Mutating an antibody Fv against a phage minor tail protein

A site that sets lysine and arginine beside exposed backbone and a leucine poses a mixed chemical problem. A binder has to cover nonpolar surface while compensating every charged or polar group that it takes out of water. Here such a site, formed mainly by a short helix and nearby loops, belonged to the minor tail protein of a Caudoviricetes phage, and the binder was an antibody Fv.

Target sequence: MQTHAKHPADVRDLTFGFTKFLGRTGDSIASASFTADPGLTLGSNTHTLGVATVRVSGGAVDTDYRVTCSVTTSSGQIVNRSVIVQVRDL

Starting Fv: VH: QVQLQQWGAGLLKPSETLSLTCAVYGGSFSDTVYSWIRQPPGKGLEWIGEIDDDGDPYYNPSLKSRVTMSVDTSKNQFSLKVSSVTAADTAVYFCARPDYGKPSSEVWGKGTTVTVSS VL: QSVLTQPPSASGTPGQRVSISCSGSSSNIGGYHVWWYQQLPGTAPKLLIFLNNRRPSGVPDRFSGSKSGTSASLAISGLRSEDEADYYCAARDSSIDGMVFGTGTKVTVL

Structure prediction before any mutation:
Amino acid sequence: MQTHAKHPADVRDLTFGFTKFLGRTGDSIASASFTADPGLTLGSNTHTLGVATVRVSGGAVDTDYRVTCSVTTSSGQIVNRSVIVQVRDL
Amino acid sequence: QVQLQQWGAGLLKPSETLSLTCAVYGGSFSDTVYSWIRQPPGKGLEWIGEIDDDGDPYYNPSLKSRVTMSVDTSKNQFSLKVSSVTAADTAVYFCARPDYGKPSSEVWGKGTTVTVSS
Amino acid sequence: QSVLTQPPSASGTPGQRVSISCSGSSSNIGGYHVWWYQQLPGTAPKLLIFLNNRRPSGVPDRFSGSKSGTSASLAISGLRSEDEADYYCAARDSSIDGMVFGTGTKVTVL
């Protein structure tokens, strides 16, 4: 599981790639949604045919937050990917 | 603007090993699938196989016994070897990968002409 | 061997509509999206249609794709001299865990 560090005041974009999976199945992203552990704020999001992106902000210092991207593909499959956001006083 | 640049030996004798390399520029090497496709003179496209960035290959069954693909993540490169070549392996060889950016498309190398002498 | 079957040639005069069929099976077109490629002489193939009927940016809307059952079709409306090329369909195929291409269609503009 990938880990990303951020300062509590940082506003950052997290990117989730699916192009290996999609290439093997000849498929694409039709929709993407995001969840996060309580305390981390999720902002705007977008996706291409192969990549999904969400803006994150906030979080308490010395706390780790899981962010999960859930993609529905054009063929109707559902694929989930998660990362850890480590909030630290950098 | 992902780009692919390919190279390798273009003239071979029968029984030699064909070896081609393709390098990725202007984009991430990770989390994608890389393909090799060939086209004999005057004929159609033939999928040779694919390899992902973890080095897991899938090969066309008609060529599987002679084909090896590999990746070098430190150089952003993937490679094709075809052993025991014959005149039937004479073709233009292309590398390719998906490009989900803007514009959304596939990226193809320009091709490498490989000739196997008689 | 799994292959997608296309007519070897198709032709029309400027302004006409030309259609190219692509016949497959349940292991490929029946279960997977169809891709179409245009290949001008001496060049690498260029993606023309993906996901059965979608066009990449920069591809004119006179190119359209459709899929029904185990078959697919590419249509070129308003045929132009620059459309003279080879056209290939393609799809994933579960029997080989890989990609199969169509036999190719040469389009001639008369």

Every structure and every effect on binding described here was predicted by computation, not measured. The prefixes H: and L: mark the antibody's heavy and light chains, and residues without a prefix belong to the target. Numbering is sequential along each chain and follows no antibody scheme. Each design was made from, and compared with, the best one so far, called the template.

Design 1. H:p.Asp31Tyr replaced a CDR-H1 aspartate that lay against Gly17 and formed hydrogen bonds with Phe18, Thr19 and Lys20. Predicted binding was reduced, and the complex could not be modelled reliably. A bulky ring was probably a poor substitute for a small polar group fitted against the target's backbone.

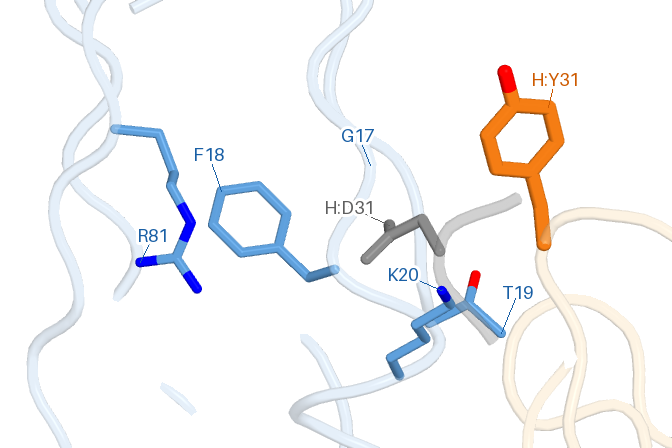
H:p.Asp31Tyr is shown near Gly17, Phe18, Thr19 and Lys20, with the old side chain gray, the new one orange and target residues blue. Dashes in these pictures mark polar contacts in a single prediction; the text counts only contacts that most of the models share.

Design 2. In CDR-H2, H:p.Asp54Leu changed a residue that formed a salt bridge with Lys20. The mutation was predicted to be harmful. No dependable pose emerged, but leucine is close to aspartate in size, so the missing charge was the likely cause.

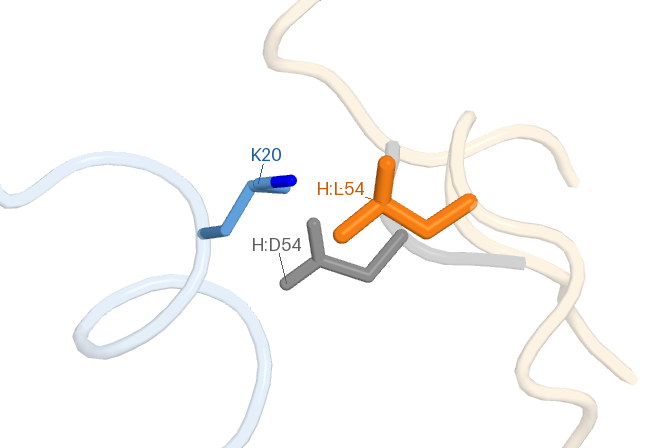
H:p.Asp54Leu is shown beside target Lys20.

Design 3. L:p.Met99Trp altered a CDR-L3 methionine that had no lasting contact with the target. Predicted affinity was higher, and this design became the template. The tryptophan rested on Thr25 and Gly26 and hydrogen-bonded to the Arg24 backbone. H:Asp31 and H:Tyr100 gained bonds to the target's backbone, while L:Arg92 left Gly26. Indole probably suited this spot because it offers both a broad face and an NH donor.

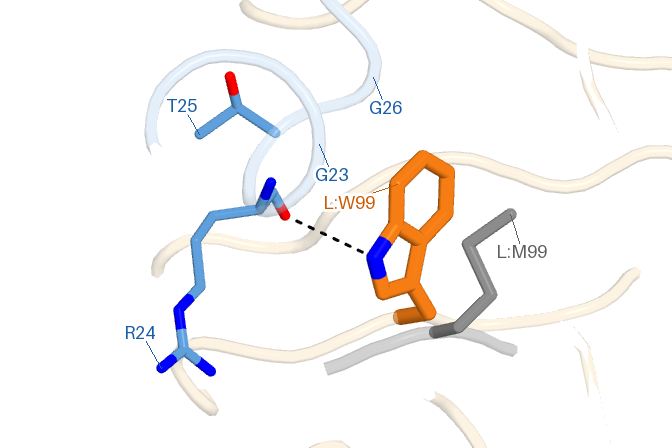
L:p.Met99Trp is shown with target Gly23, Arg24, Thr25 and Gly26.

Design 4. H:p.Ile51Trp enlarged a CDR-H2 residue that only grazed Arg24. The result was far inferior by the score and had no reliable pose. So faint a contact does not explain the loss, although the large ring may have distorted the loop that presented acidic residues to Arg24.

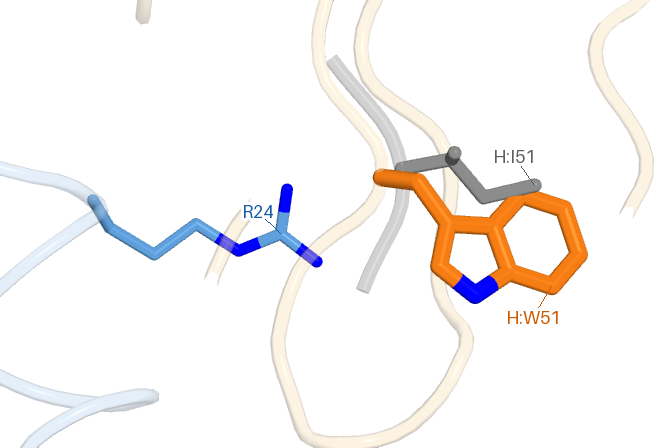
H:p.Ile51Trp is laid onto the template's pose near target Arg24.

Design 5. H:p.Pro103Thr replaced a CDR-H3 proline with no consistent target contact. Predicted binding was essentially unchanged, and the template was kept. The threonine brushed Leu49, while H:Asp31 and L:Trp99 each lost a hydrogen bond to the target's backbone. The position appeared to be peripheral.

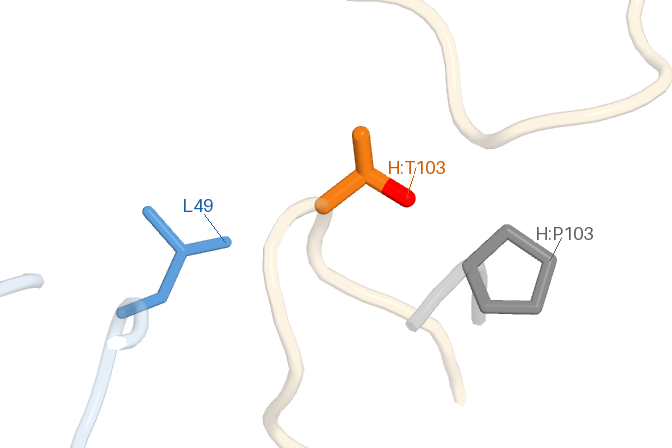
H:p.Pro103Thr is shown near target Leu49, with the template laid onto the new pose.

Design 6. L:p.Trp99Tyr exchanged the indole that covered Thr25 and Gly26 and bonded to the Arg24 backbone. This was predicted to be severely damaging, and the Fv could not be placed with confidence. Aromatic character alone seemed insufficient, perhaps because tyrosine has a smaller ring and holds its donor elsewhere.

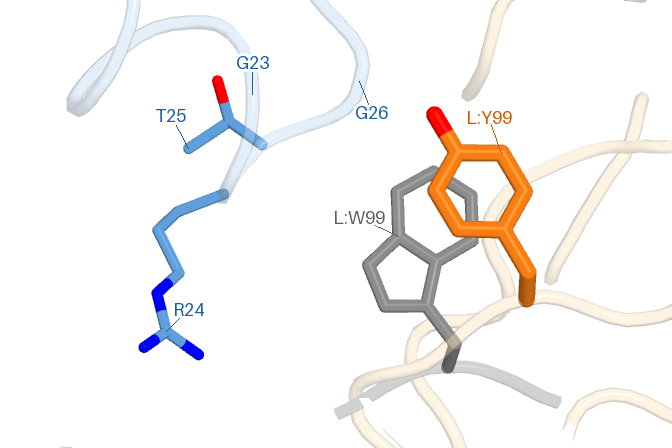
L:p.Trp99Tyr is shown with target Gly23 through Gly26.

Design 7. H:p.Asp31Thr changed the aspartate that, in this template, hydrogen-bonded to Thr19 and Lys20 through both side chain and backbone. Predicted affinity was lower. Threonine kept only the bond from its backbone to Thr19, and L:Trp99 lost its bond to Arg24, though L:His33 gained one to Ser74. Taken with design 1, this suggested that a hydroxyl could not replace the carboxylate at the start of the target helix.

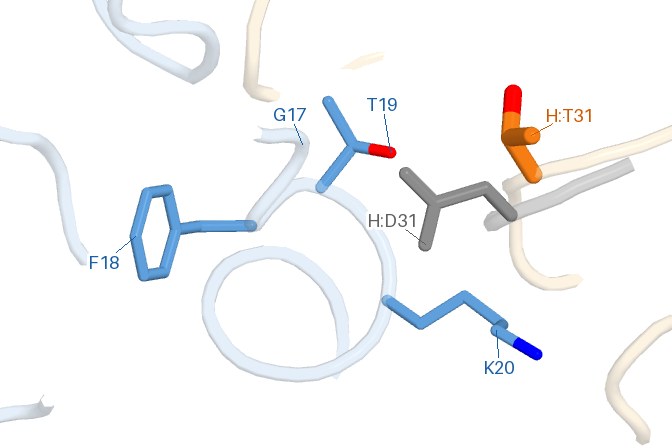
H:p.Asp31Thr is shown with target Gly17 through Lys20.

Design 8. H:p.Glu50Phe + H:p.Pro98Tyr + H:p.Tyr100Phe combined three mutations. The glutamate had formed a salt bridge with Arg24, the proline had skimmed Gly23, and the tyrosine had contacted Thr19, Leu49 and Gly50 while bonding to the Asp27 backbone. Predicted binding was greatly reduced, with no trustworthy pose. The lost charge, the lost hydroxyl and the added bulk were all plausible causes and could not be separated.

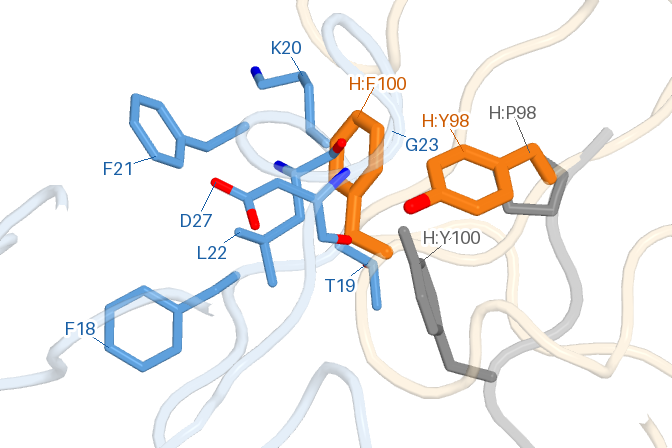
H:p.Pro98Tyr and H:p.Tyr100Phe are laid onto the template's pose near target Phe18 through Gly23 and Asp27.

Design 9. H:p.Val33Thr modified a CDR-H1 valine that sat against Lys20 and Arg24. It was predicted to be very harmful, and no convincing complex was obtained. Threonine has nearly the shape of valine, so the likely problem was a hydroxyl placed against the hydrocarbon stems of those basic residues.

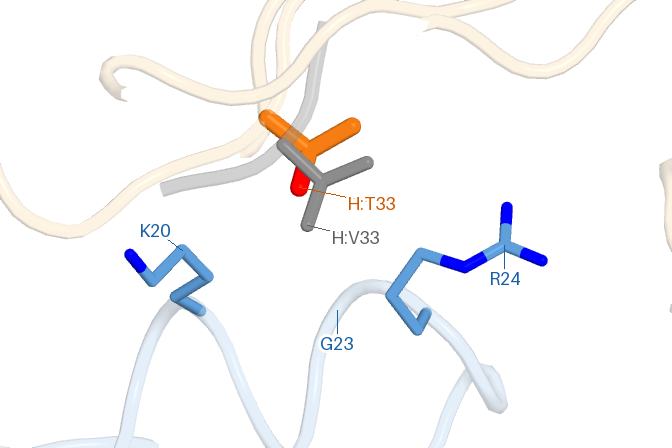
H:p.Val33Thr is shown with target Lys20, Gly23 and Arg24.

Design 10. L:p.Trp99Arg put a flexible cation in place of the ring that met Arg24, Thr25 and Gly26. Predicted affinity was much lower, and the binding geometry was uncertain. Arginine can donate hydrogen bonds, but it presumably lacked the rigid surface of indole and brought positive charge close to Arg24.

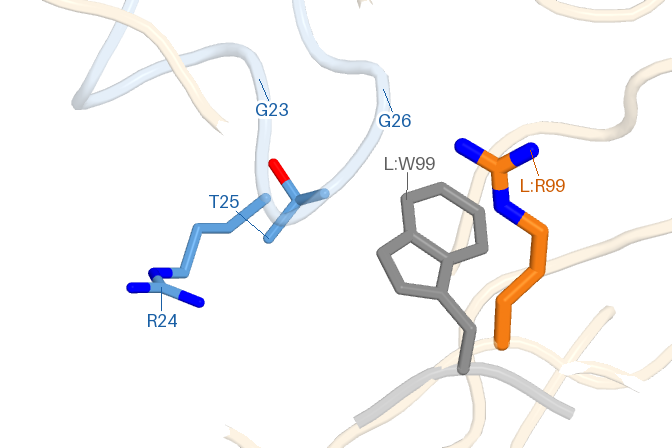
L:p.Trp99Arg is shown with target Gly23 through Gly26.

Design 11. H:p.Thr32Trp enlarged a CDR-H1 residue in marginal contact with Thr19 and Lys20. By the score, the design was inferior. The tryptophan leaned on Thr19, H:Asp52 and H:Asp53 gained salt bridges to Lys20, and H:Tyr100 reached Gly26. However, H:Asp31 lost its bonds to the Lys20 backbone and H:Tyr100 its bond to Asp27, which may have outweighed the gains.

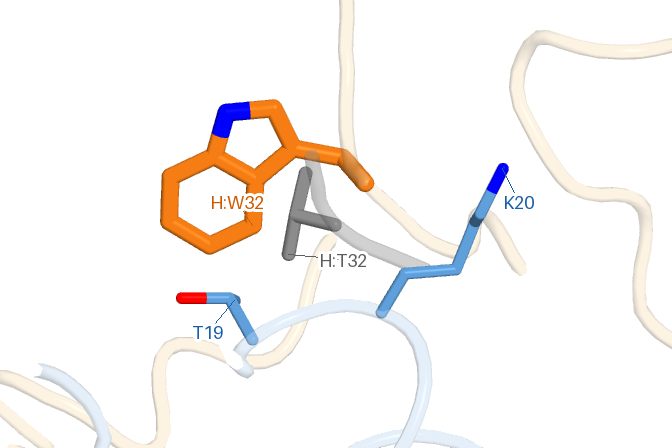
H:p.Thr32Trp is shown beside target Thr19 and Lys20.

Design 12. H:p.Asp31Gln + H:p.Thr32Asn + H:p.Glu50Ala replaced the aspartate bonded to Thr19 and Lys20, its lightly touching neighbour, and the glutamate paired with Arg24. The combination was predicted to be highly damaging and gave no reliable pose. Removing two carboxylates opposite a basic helix was a likely reason, though no single mutation could be blamed.

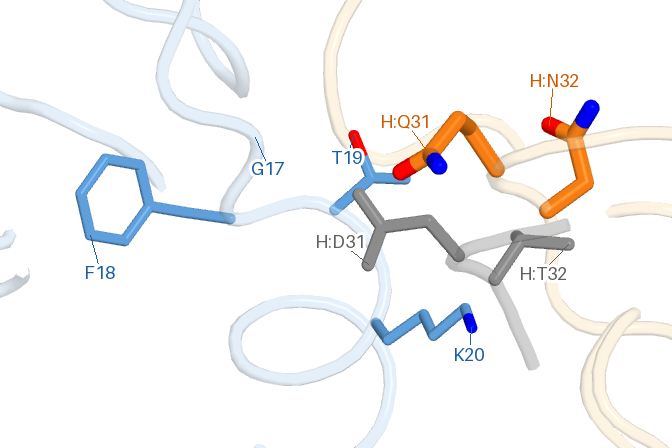
H:p.Asp31Gln and H:p.Thr32Asn are shown with target Gly17 through Lys20.

Design 13. H:p.Tyr34Trp + H:p.Tyr58Asp + H:p.Pro98Leu altered each heavy-chain CDR. H:Tyr34 had made no stable contact, H:Tyr58 had lain against Arg24, and H:Pro98 had just reached Gly23. Predicted binding was reduced. The Fv adopted a different pose, in which none of the new residues held contact with the target. Losing the ring beside Arg24 may have contributed, but that mutation was not tested alone.

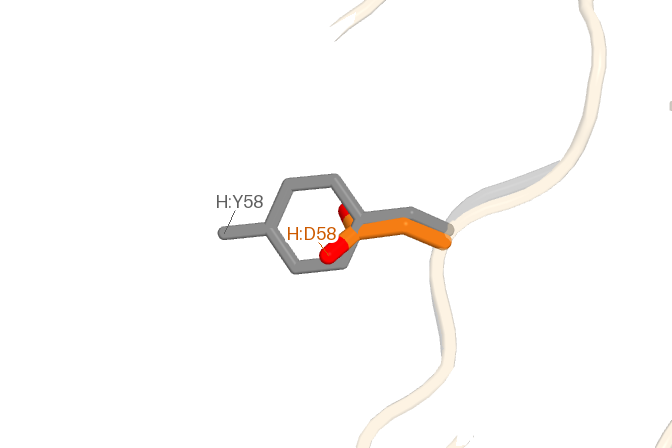
H:p.Tyr58Asp is shown with the template laid onto the new pose and no target residue near enough to draw.

Design 14. H:p.Val33Gln substituted a longer amide for the valine lying against Lys20 and Arg24. Predicted affinity was far lower, and the pose was unresolved. As with threonine, a polar group seemed ill suited to this position, and the extra length may have added crowding.

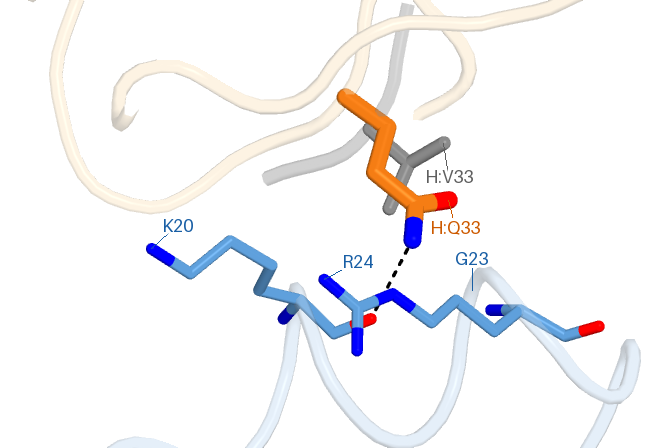
H:p.Val33Gln is shown with target Lys20, Gly23 and Arg24.

Design 15. H:p.Ser104Ile replaced a CDR-H3 serine that had no persistent target contact. The mutation was predicted to be advantageous and joined L:Trp99 in the template. Isoleucine packed against Leu49, probably burying nonpolar surface that serine could not cover. H:Tyr100 gained a hydrogen bond to the Leu22 backbone and L:His33 one to Ser74, while H:Val33 traded Lys20 for Gly23 and H:Asp31 lost its bonds to Lys20.

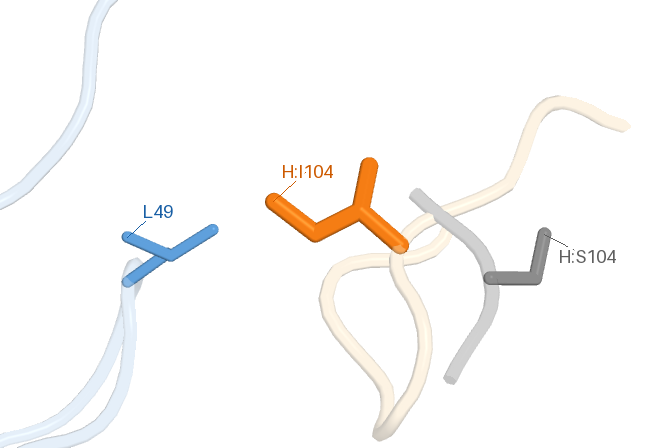
H:p.Ser104Ile is shown beside target Leu49.

Design 16. H:p.Tyr100Thr shortened the CDR-H3 residue that now contacted Thr19, Leu22 and Gly23 and bonded to the backbones of Leu22 and Asp27. Predicted binding was sharply reduced. Threonine hydrogen-bonded to Thr19 and touched Leu49 and Gly50. Elsewhere, the contacts of H:Asp31 rearranged, H:Val33 left Gly23 and L:His33 lost a bond to Asp27. The short side chain apparently could neither fill the ring's space nor carry its hydroxyl as deep.

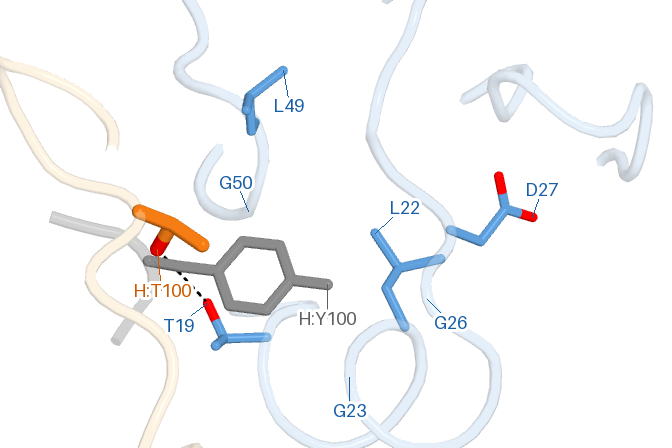
H:p.Tyr100Thr is shown with target Thr19, Leu22, Gly23, Asp27, Leu49 and Gly50.

Design 17. H:p.Asp52Gly + H:p.Pro103Thr + L:p.Tyr32Phe involved both chains. The aspartate had touched Lys20 and formed a salt bridge with Arg24, the proline had no regular contact, and the CDR-L1 tyrosine had rested on Thr25. The design was superior by the score, and all three mutations were retained. Glycine only grazed Lys20 and Arg24, threonine brushed Leu49, and phenylalanine stayed on Thr25. H:Asp31 regained Gly17 and bonds to the Phe18 and Thr19 backbone, giving up its own backbone bond to Thr19. H:Val33 left Arg24, and H:Tyr100 lost its bond to Leu22. These contacts do not clearly explain the gain. H:p.Pro103Thr alone had been predicted to be harmless on an earlier template, but the other two were never isolated.

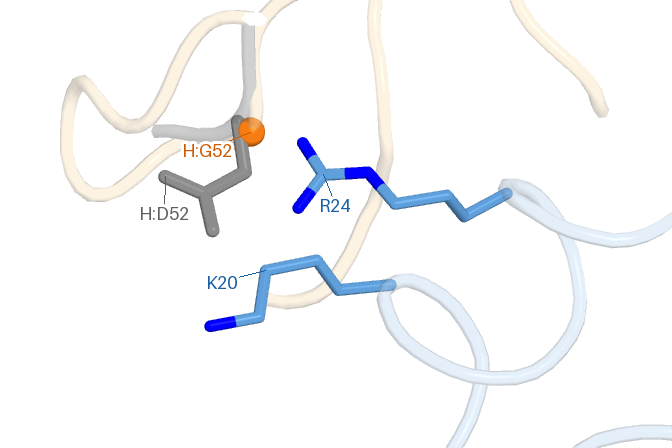
H:p.Asp52Gly is shown with target Lys20 and Arg24.

Design 17 was the best overall, with predicted binding greatly improved over the starting Fv. It carried H:p.Asp52Gly + H:p.Pro103Thr + H:p.Ser104Ile + L:p.Tyr32Phe + L:p.Met99Trp, and its interface was modelled with confidence.

Final Fv: VH: QVQLQQWGAGLLKPSETLSLTCAVYGGSFSDTVYSWIRQPPGKGLEWIGEIGDDGDPYYNPSLKSRVTMSVDTSKNQFSLKVSSVTAADTAVYFCARPDYGKTISEVWGKGTTVTVSS VL: QSVLTQPPSASGTPGQRVSISCSGSSSNIGGFHVWWYQQLPGTAPKLLIFLNNRRPSGVPDRFSGSKSGTSASLAISGLRSEDEADYYCAARDSSIDGWVFGTGTKVTVL

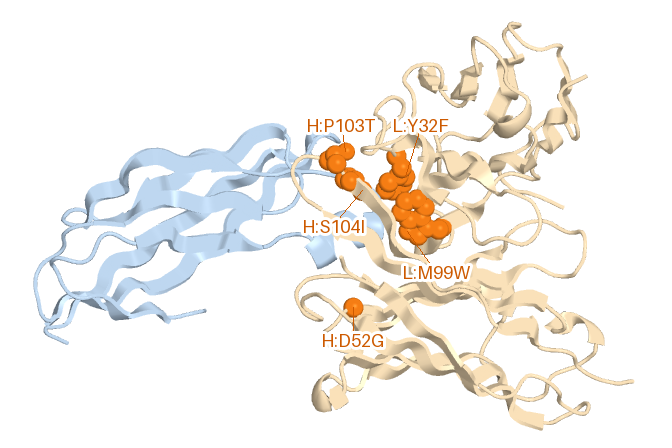
The final complex is shown with the target pale blue, the binder pale orange and the side chains that differ from the start as orange spheres.

The predictions favored a binder that met the target's basic helix with well-placed carboxylates: H:Asp31 at the backbone of Phe18 through Lys20, H:Asp54 at Lys20, and H:Glu50 and H:Asp56 at Arg24, with H:Tyr58 alongside. Not every acid was needed, since the best design lacked H:Asp52. They also favored large rings that both pack and bond to exposed backbone, namely H:Tyr100 between the helix and the loops and L:Trp99 over Thr25 and Gly26. Nonpolar side chains suited two further places, the small H:Val33 against the helix and H:Ile104 against Leu49. On the same evidence, the changes to avoid were polar residues at H:33, tryptophan at H:32 or H:51, loss of the acid at H:31 or H:54, a short side chain at H:100, and tyrosine or arginine at L:99.